Editing an antibody against a prophage methyltransferase

The target is a prophage L54a N-6-adenine-methyltransferase family protein from Bifidobacterium, or possibly one domain of it: MGGGRTVFCNPPYGKAIAEWVRKCSAEASRKDTLVVMLLPARTDTRWFQQFILNRAEVRFLKGRLRFETNGIPGGPAPFPSMIVVMRTGER

The starting binder is an antibody Fv: VH: QVQLVQSGAEVKKPGSSVKVSCKASGYNFTQALLSWVRQAPGQGLEYLGYILPFFGSANYNDKFKGRVTITADKSTSTAYMELSSLRSEDTAVYYCAREEDQIGPPDTYVWGQGTMVTVSS VL: DVVMTQSPLSLPVTLGQPASISCRSSQSLLDEMDEIALYWFQQRPGQSPRRLIYKASNRDSGVPDRFSGSGSGTDFTLKISRVEAEDVGVYYCMQDVQSPDTFGQGTKLEIK

In silico complex, binder last:
Amino acid sequence: MGGGRTVFCNPPYGKAIAEWVRKCSAEASRKDTLVVMLLPARTDTRWFQQFILNRAEVRFLKGRLRFETNGIPGGPAPFPSMIVVMRTGER
Amino acid sequence: QVQLVQSGAEVKKPGSSVKVSCKASGYNFTQALLSWVRQAPGQGLEYLGYILPFFGSANYNDKFKGRVTITADKSTSTAYMELSSLRSEDTAVYYCAREEDQIGPPDTYVWGQGTMVTVSS
Amino acid sequence: DVVMTQSPLSLPVTLGQPASISCRSSQSLLDEMDEIALYWFQQRPGQSPRRLIYKASNRDSGVPDRFSGSGSGTDFTLKISRVEAEDVGVYYCMQDVQSPDTFGQGTKLEIK
Repeated sequence: MGGGRTVFCNPPYGKAIAEWVRKCSAEASRKDTLVVMLLPARTDTRWFQQFILNRAEVRFLKGRLRFETNGIPGGPAPFPSMIVVMRTGER
Repeated sequence: QVQLVQSGAEVKKPGSSVKVSCKASGYNFTQALLSWVRQAPGQGLEYLGYILPFFGSANYNDKFKGRVTITADKSTSTAYMELSSLRSEDTAVYYCAREEDQIGPPDTYVWGQGTMVTVSS
Repeated sequence: DVVMTQSPLSLPVTLGQPASISCRSSQSLLDEMDEIALYWFQQRPGQSPRRLIYKASNRDSGVPDRFSGSGSGTDFTLKISRVEAEDVGVYYCMQDVQSPDTFGQGTKLEIK
């Protein structure tokens, strides 16, 4: 537990989102590593089913986030969001 | 403001290699996907691939796999595209482009100014 | 690869008149997150491309409201309600539902 690392991952939500989730899941398999992701709450996707369901702690966020461009918030996201916590072998 | 500044024009002989740089500013370089696209004179746009700078991992259009290498230097916020075994049909303007961070918010999809690569004997 | 087919390839238009550009994909552009991975770019003469429309129908910041995108599945349209002189250029549709990203052939818009 001492000397552990926390990785915060706020990936782009485009074509590469599944790769981000996979690589963050792999990073969380390293000893003493905790990965925290902000993701769209799309439980029906292959990347959720494969890397998050029954493998990670999930907190669903109330409301719709407004993502910023140059410090200016855009409109509300077209999806709800979740915080995903990934860690090695722990419950 | 988001800005992508590319290296200058290059003239190359067939069989050689070219490496184009793309320096990013105005955003968190590691939190966005960066793509490379080319345009031969008088032709349309052709996708080469992208890089995830956070991981240093790249994905390539299979048409160019084996000849193109896309890399990133996080310390300088600079991406590179290297094309080897150049042929005359590789003559084109090469663009880098930053794709959106999250969802497609307005004005975050930005192209570099382009780099002309001319392959001639 | 997903094939993107634009029509027309050349589009002469009288100033102030509407213009319409069609883009058809060889497969559905709906991704796992129910987003339509279809984009429209404008390339003015001598310039880098710029994005006009993302996710089929959303205008980028600074894009005039005379530009609109529509469509779903495999059939998409970019419309310009009243063409202005600065609209001259080449318009491309693009998909990113499946790697590699692919572009349509381009539609050259000219003022006649």

Numbering runs sequentially along each chain rather than by an antibody scheme. None of these binders has been made or tested; all structures and outcomes are computed.

The site spans a target helix carrying Glu19, Trp20 and Lys23, the preceding loop with Lys15, and a stretch around Arg42 and Arg46. At the start, the antibody's CDR-H2 loop lies against the helix, CDR-H3 reaches toward target Asn10 and Phe79, and CDR-L1 meets the arginines. Each step edits the baseline, meaning the best design so far.

Heavy-chain Leu52Tyr leaves predicted affinity badly compromised. The CDR-H2 leucine nestles against target Ala16, Glu19 and Trp20, while the tyrosine variant has no reliable bound pose. The larger ring may simply not fit, and leucine stays.

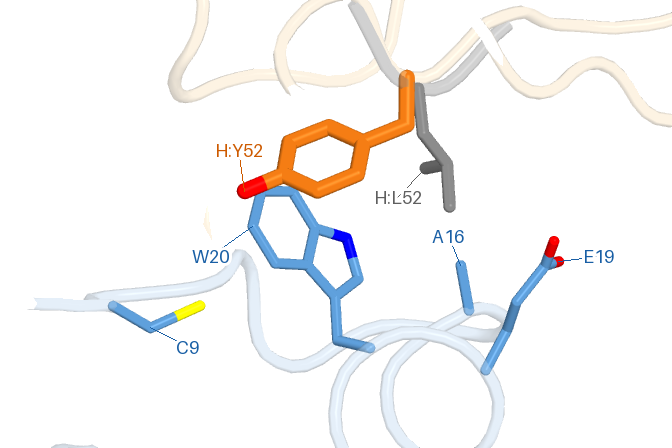
Heavy-chain Leu52Tyr is overlaid on the earlier pose, with the old side chain gray, the new one orange, and target Cys9, Ala16, Glu19 and Trp20 blue. These views use one predicted model apiece and draw its polar contacts as dashes; the text counts only contacts that most of the models share.

The heavy-chain Leu33Lys variant is predicted to bind far less tightly than the baseline. This CDR-H1 leucine rests against target Lys15, and the variant cannot be placed with confidence. A compact, nonpolar neighbour probably suits the hydrocarbon stem of that target lysine, so the leucine is hard to replace with something long and charged.

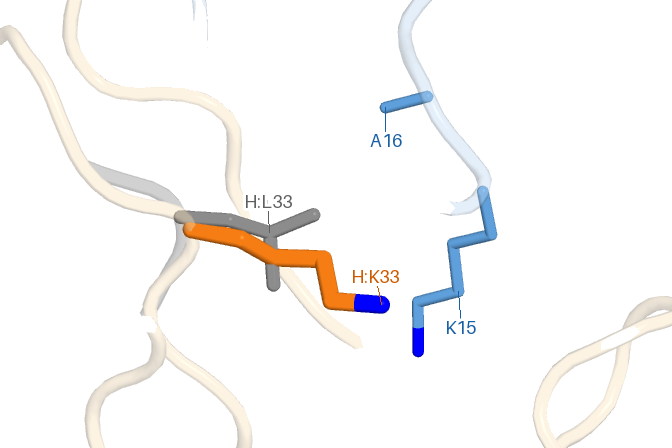
Heavy-chain Leu33Lys is laid onto the earlier pose beside target Lys15 and Ala16.

What heavy-chain Pro105Gln does is boost predicted binding, and it joins the baseline. The CDR-H3 proline lies against target Thr69, whereas glutamine only grazes Phe67. Elsewhere, heavy-chain Gln31 gains a hydrogen bond to the target's Phe8 backbone, and heavy-chain Gln102 trades one to the Pro11 backbone for packing against Pro12. Heavy-chain Ile103 and Thr108 lose touch with target Pro78 and Thr69, respectively. Removing proline's backbone constraint may let the loop settle more favorably.

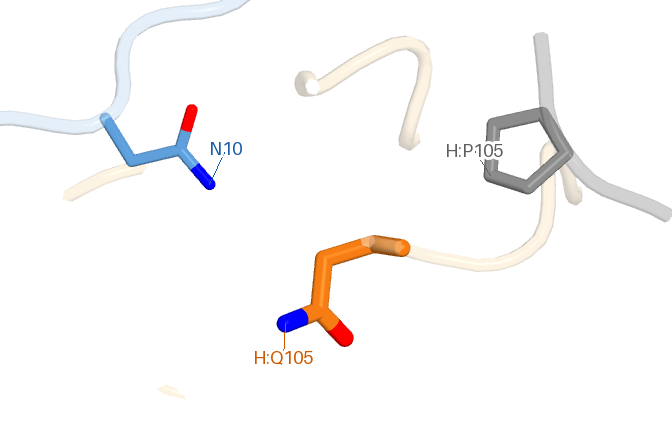
Heavy-chain Pro105Gln appears near target Asn10, with the old binder laid onto the new pose.

Relative to the baseline, light-chain Glu35Gln is expected to bind about the same. The CDR-L1 glutamate has no consistent target contact, while glutamine reaches target Pro78 and Phe79. Light-chain Glu32 also adds packing against target Arg46, and light-chain Met33 against Tyr13 and Ile17. The extra contacts bring no clear benefit, and the edit is dropped.

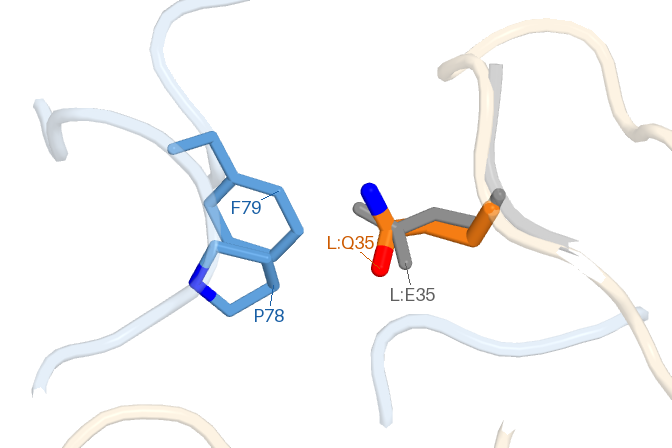
Light-chain Glu35Gln is shown with target Pro78 and Phe79.

Light-chain Ala56Gly produces essentially unaltered binding in the model. Neither residue at this CDR-L2 position keeps contact with the target, so the methyl group seems to matter little. Alanine stays.

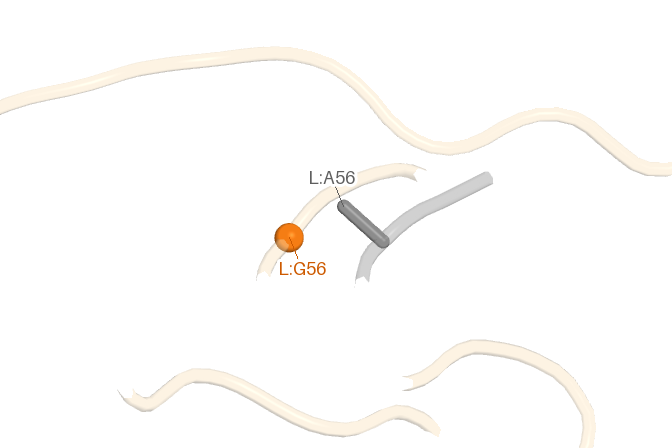
Light-chain Ala56Gly is shown with no target residue close enough to draw.

Predicted affinity for heavy-chain Phe55Glu is severely reduced. The CDR-H2 phenylalanine lies against Trp20 and Lys23 on the target helix, and the variant yields no trustworthy pose. Glutamate could in principle pair with the lysine, but it lacks the broad, flat face that likely suits the tryptophan.

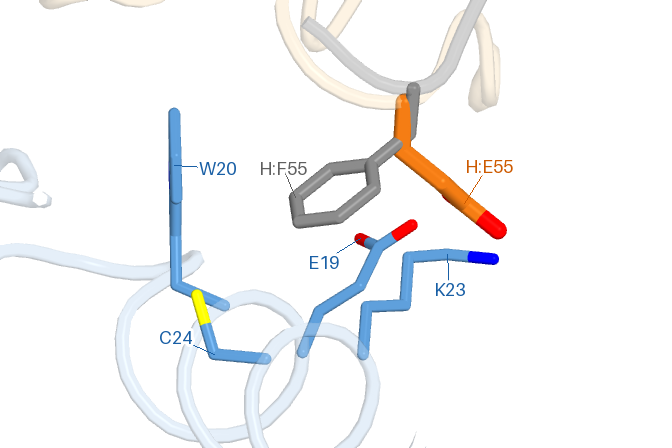
Heavy-chain Phe55Glu is laid onto the earlier pose beside target Glu19, Trp20, Lys23 and Cys24.

The light-chain Met33Glu variant is computed to bind much less tightly than the baseline. This CDR-L1 methionine sits among target Pro40, Arg42, Thr45 and Trp47, and its backbone hydrogen-bonds to Arg42. The variant's pose is uncertain. Despite the nearby arginine, the spot seems to call for flexible, nonpolar packing, and partly burying a carboxylate would be costly.

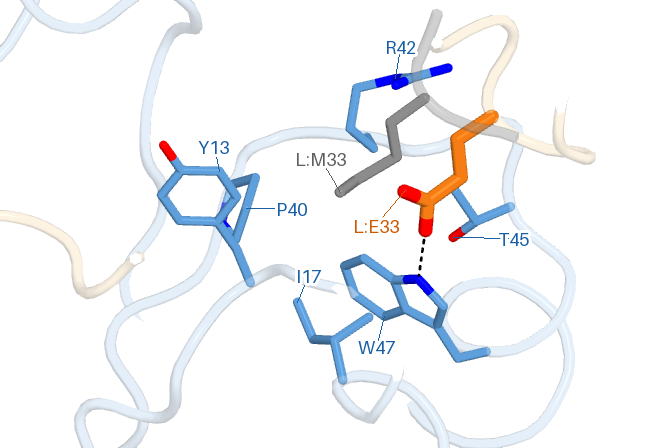
Light-chain Met33Glu is shown among target Tyr13, Ile17, Pro40, Arg42, Thr45 and Trp47.

Heavy-chain Pro106Tyr basically leaves predicted binding as it was. The CDR-H3 proline brushes target Thr69, and tyrosine only skims Pro76, Ala77 and Pro78. Heavy-chain Asp101 loses its packing and backbone hydrogen bond with target Tyr13, and heavy-chain Gln102 comes away from Pro12. The contacts do not explain why these losses cost so little. Proline is retained.

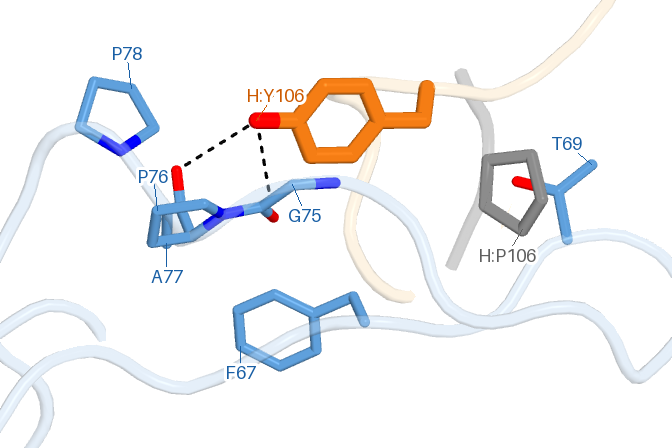
Heavy-chain Pro106Tyr appears near target Phe67, Thr69 and Gly75 through Pro78, with the old binder laid onto the new pose.

Compared with the baseline, heavy-chain Tyr50Leu is expected to bind far worse. This CDR-H2 tyrosine does two jobs, covering target Lys15 and Ala16 and hydrogen-bonding to Glu19. Leucine has neither the ring nor the hydroxyl, which may be why no convincing pose emerges.

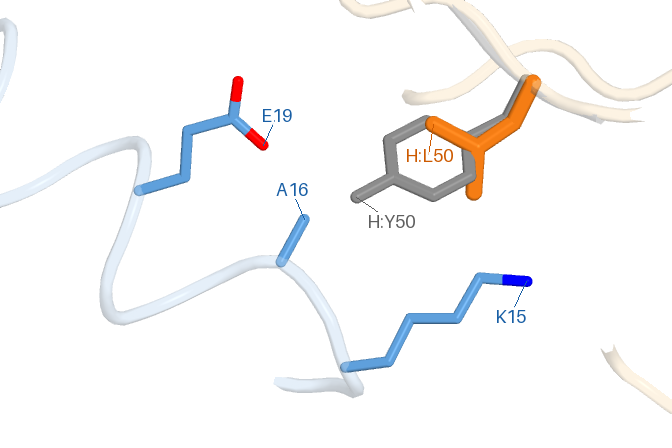
Heavy-chain Tyr50Leu is laid onto the earlier pose beside target Lys15, Ala16 and Glu19.

Heavy-chain Leu33Tyr produces much weaker modelled binding. The leucine that meets target Lys15 is again replaced, and again the complex has no dependable pose. Since lysine and tyrosine both fare poorly, charge alone is an unlikely explanation. The position seems to need modest size as well as a nonpolar surface.

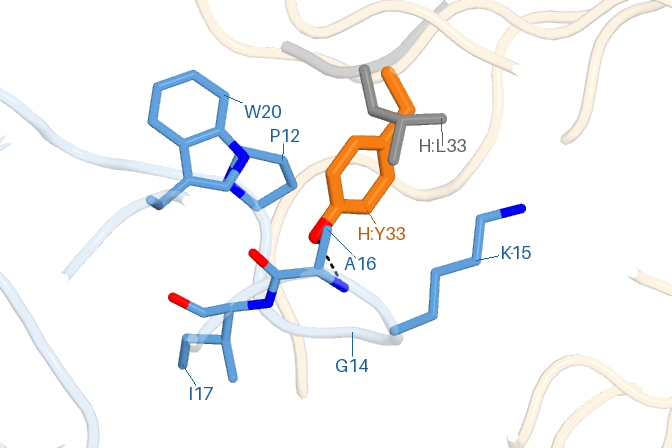
Heavy-chain Leu33Tyr is shown with target Pro12, Gly14, Lys15, Ala16, Ile17 and Trp20.

Predicted affinity for heavy-chain Glu100Thr is improved, and the edit is carried forward. Neither residue holds a contact with the target, but its CDR-H3 neighbour, heavy-chain Asp101, gains packing against target Pro12 and a hydrogen bond to the Gly14 backbone. Light-chain Glu32 also gains packing against target Arg46. The benefit looks indirect, perhaps because a shorter, uncharged side chain helps position the loop.

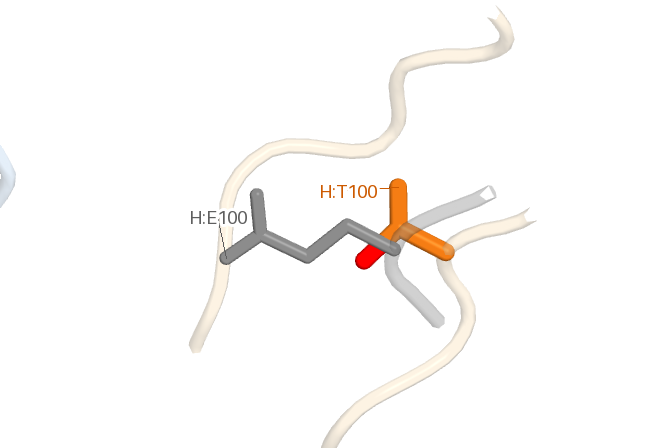
Heavy-chain Glu100Thr is shown with no target residue within drawing range.

The light-chain Asp101Arg variant is predicted to bind far less tightly than the baseline. This CDR-L3 aspartate touches target Lys15 and forms a salt bridge with it. The variant cannot be reliably placed, plausibly because arginine turns that attraction into repulsion while adding bulk.

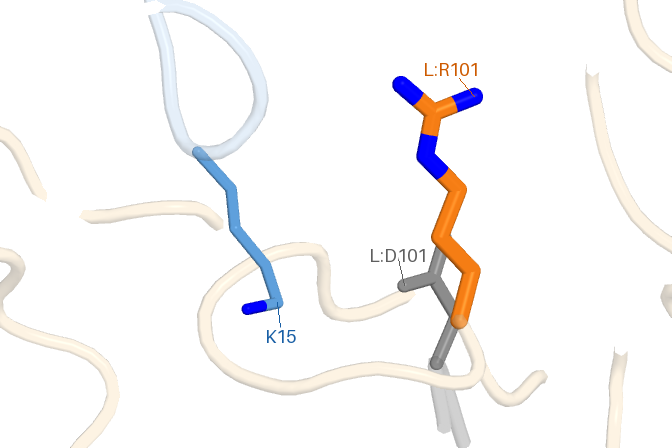
Light-chain Asp101Arg is shown with target Lys15.

What heavy-chain Phe55Asp does is sharply reduce predicted binding. Aspartate keeps contact with target Lys23 and even forms a salt bridge to it, but the Trp20 contact disappears. Heavy-chain Tyr50 also loses its packing against target Ala16 and its hydrogen bond to Glu19. An ion pair apparently cannot make up for the ring and the neighbouring contacts it may support.

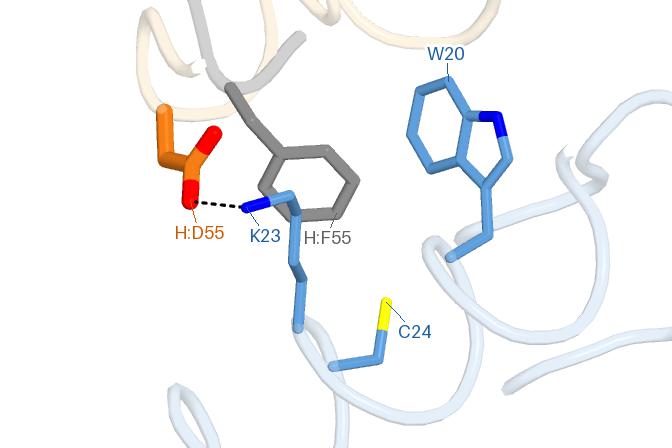
Heavy-chain Phe55Asp is shown with target Trp20, Lys23 and Cys24.

Relative to the baseline, light-chain Asp96Gln is expected to bind about equally well. Both side chains at this CDR-L3 position lean on target Lys15. Unlike light-chain Asp101, this aspartate makes no salt bridge, which may be why its charge is dispensable. The baseline is unchanged.

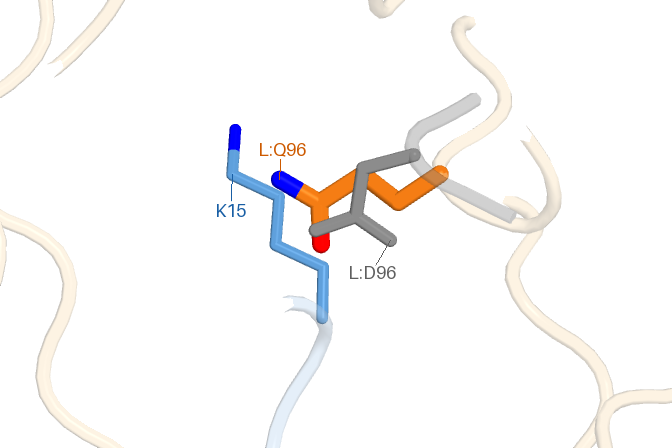
Light-chain Asp96Gln is shown beside target Lys15.

Heavy-chain Ala32Gly produces tighter predicted binding and enters the baseline. The CDR-H1 alanine makes glancing contact with target Pro12 and Trp20, and glycine with Pro12 alone. These contacts do not account for the gain, though extra room or backbone freedom could help.

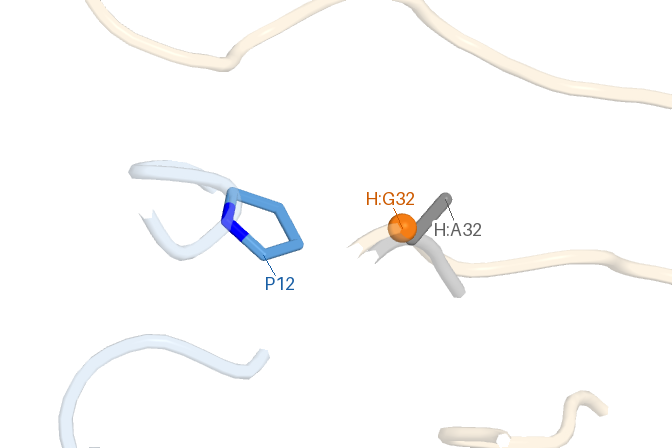
Heavy-chain Ala32Gly is shown with target Pro12.

With heavy-chain Phe55Ile, predicted affinity is heavily compromised. Phenylalanine spans target Trp20 and Lys23, while the isoleucine variant finds no well-defined pose. Taken with the glutamate and aspartate results, this suggests that being hydrophobic is not enough, and that the ring's shape and reach matter.

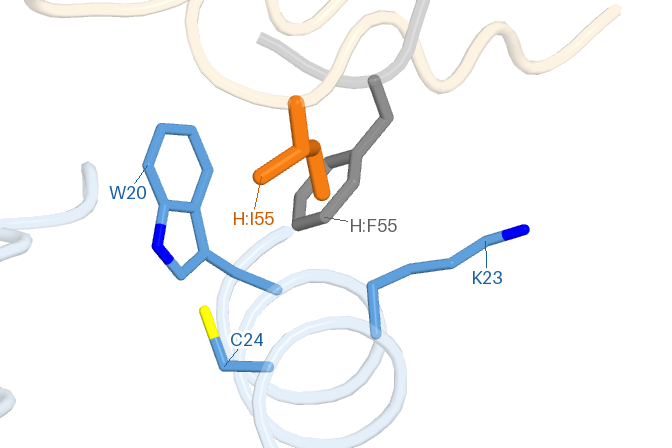
Heavy-chain Phe55Ile is shown beside target Trp20, Lys23 and Cys24.

The light-chain Asp31Asn variant is computed to bind about as tightly as the baseline. Neither side chain at this CDR-L1 position engages the target consistently, so removing the charge seems to disturb little. The edit is not kept.

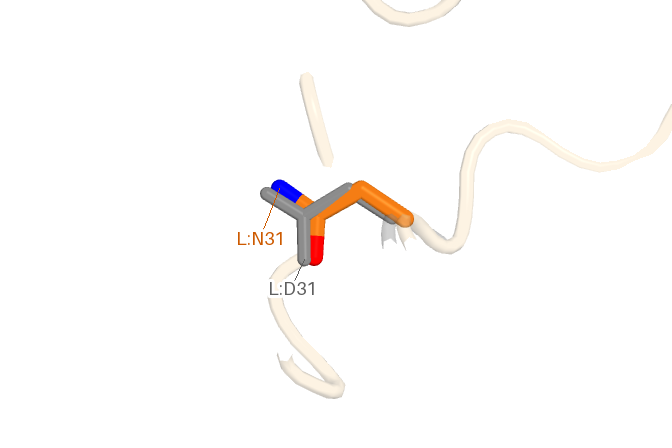
Light-chain Asp31Asn is shown with no target residue near enough to include.

The best design overall carries heavy-chain Ala32Gly/Glu100Thr/Pro105Gln. It is predicted to bind far better than the start, with moderate confidence in the modelled interface.

Its sequence is: VH: QVQLVQSGAEVKKPGSSVKVSCKASGYNFTQGLLSWVRQAPGQGLEYLGYILPFFGSANYNDKFKGRVTITADKSTSTAYMELSSLRSEDTAVYYCARETDQIGQPDTYVWGQGTMVTVSS VL: DVVMTQSPLSLPVTLGQPASISCRSSQSLLDEMDEIALYWFQQRPGQSPRRLIYKASNRDSGVPDRFSGSGSGTDFTLKISRVEAEDVGVYYCMQDVQSPDTFGQGTKLEIK

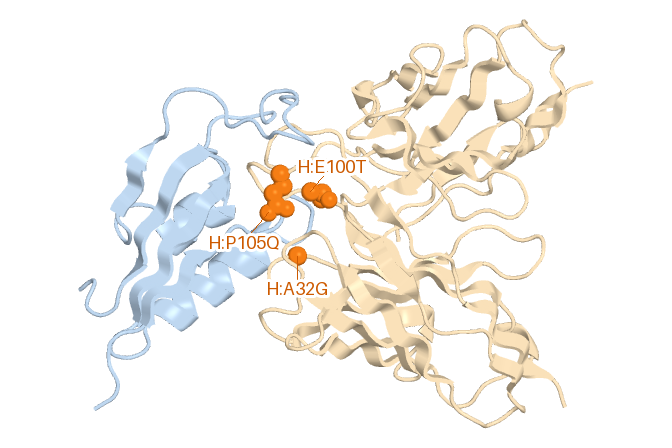
The whole final complex shows the target in pale blue and the binder in pale orange, with heavy-chain Ala32Gly/Glu100Thr/Pro105Gln as orange spheres.

At the target helix, the predictions favor closely fitted packing: leucine at heavy-chain 52, phenylalanine at heavy-chain 55, and a tyrosine at heavy-chain 50 that also hydrogen-bonds to target Glu19. Around target Lys15, they favor a compact nonpolar residue at heavy-chain 33 and an acid at light-chain 101. Beside target Pro40 and Arg42, they favor methionine at light-chain 33. Its neighbours, light-chain Glu32 and Asp34, form salt bridges with target Arg46 and Arg42, though no step tests them.

In the final model, heavy-chain Gln31, Asp101 and Gln102 hydrogen-bond to the target backbone between Phe8 and Gly14, and heavy-chain Ile103 sits against a hydrophobic patch that includes target Leu38, Leu65 and Phe79. Near these residues, the predictions favor glycine at heavy-chain 32, threonine at 100 and glutamine at 105, none of which has much direct contact with the target. They argue against extra bulk at heavy-chain 33 or 52, positive charge beside target Lys15, an acid at light-chain 33, and giving up the aromatic rings at heavy-chain 50 and 55.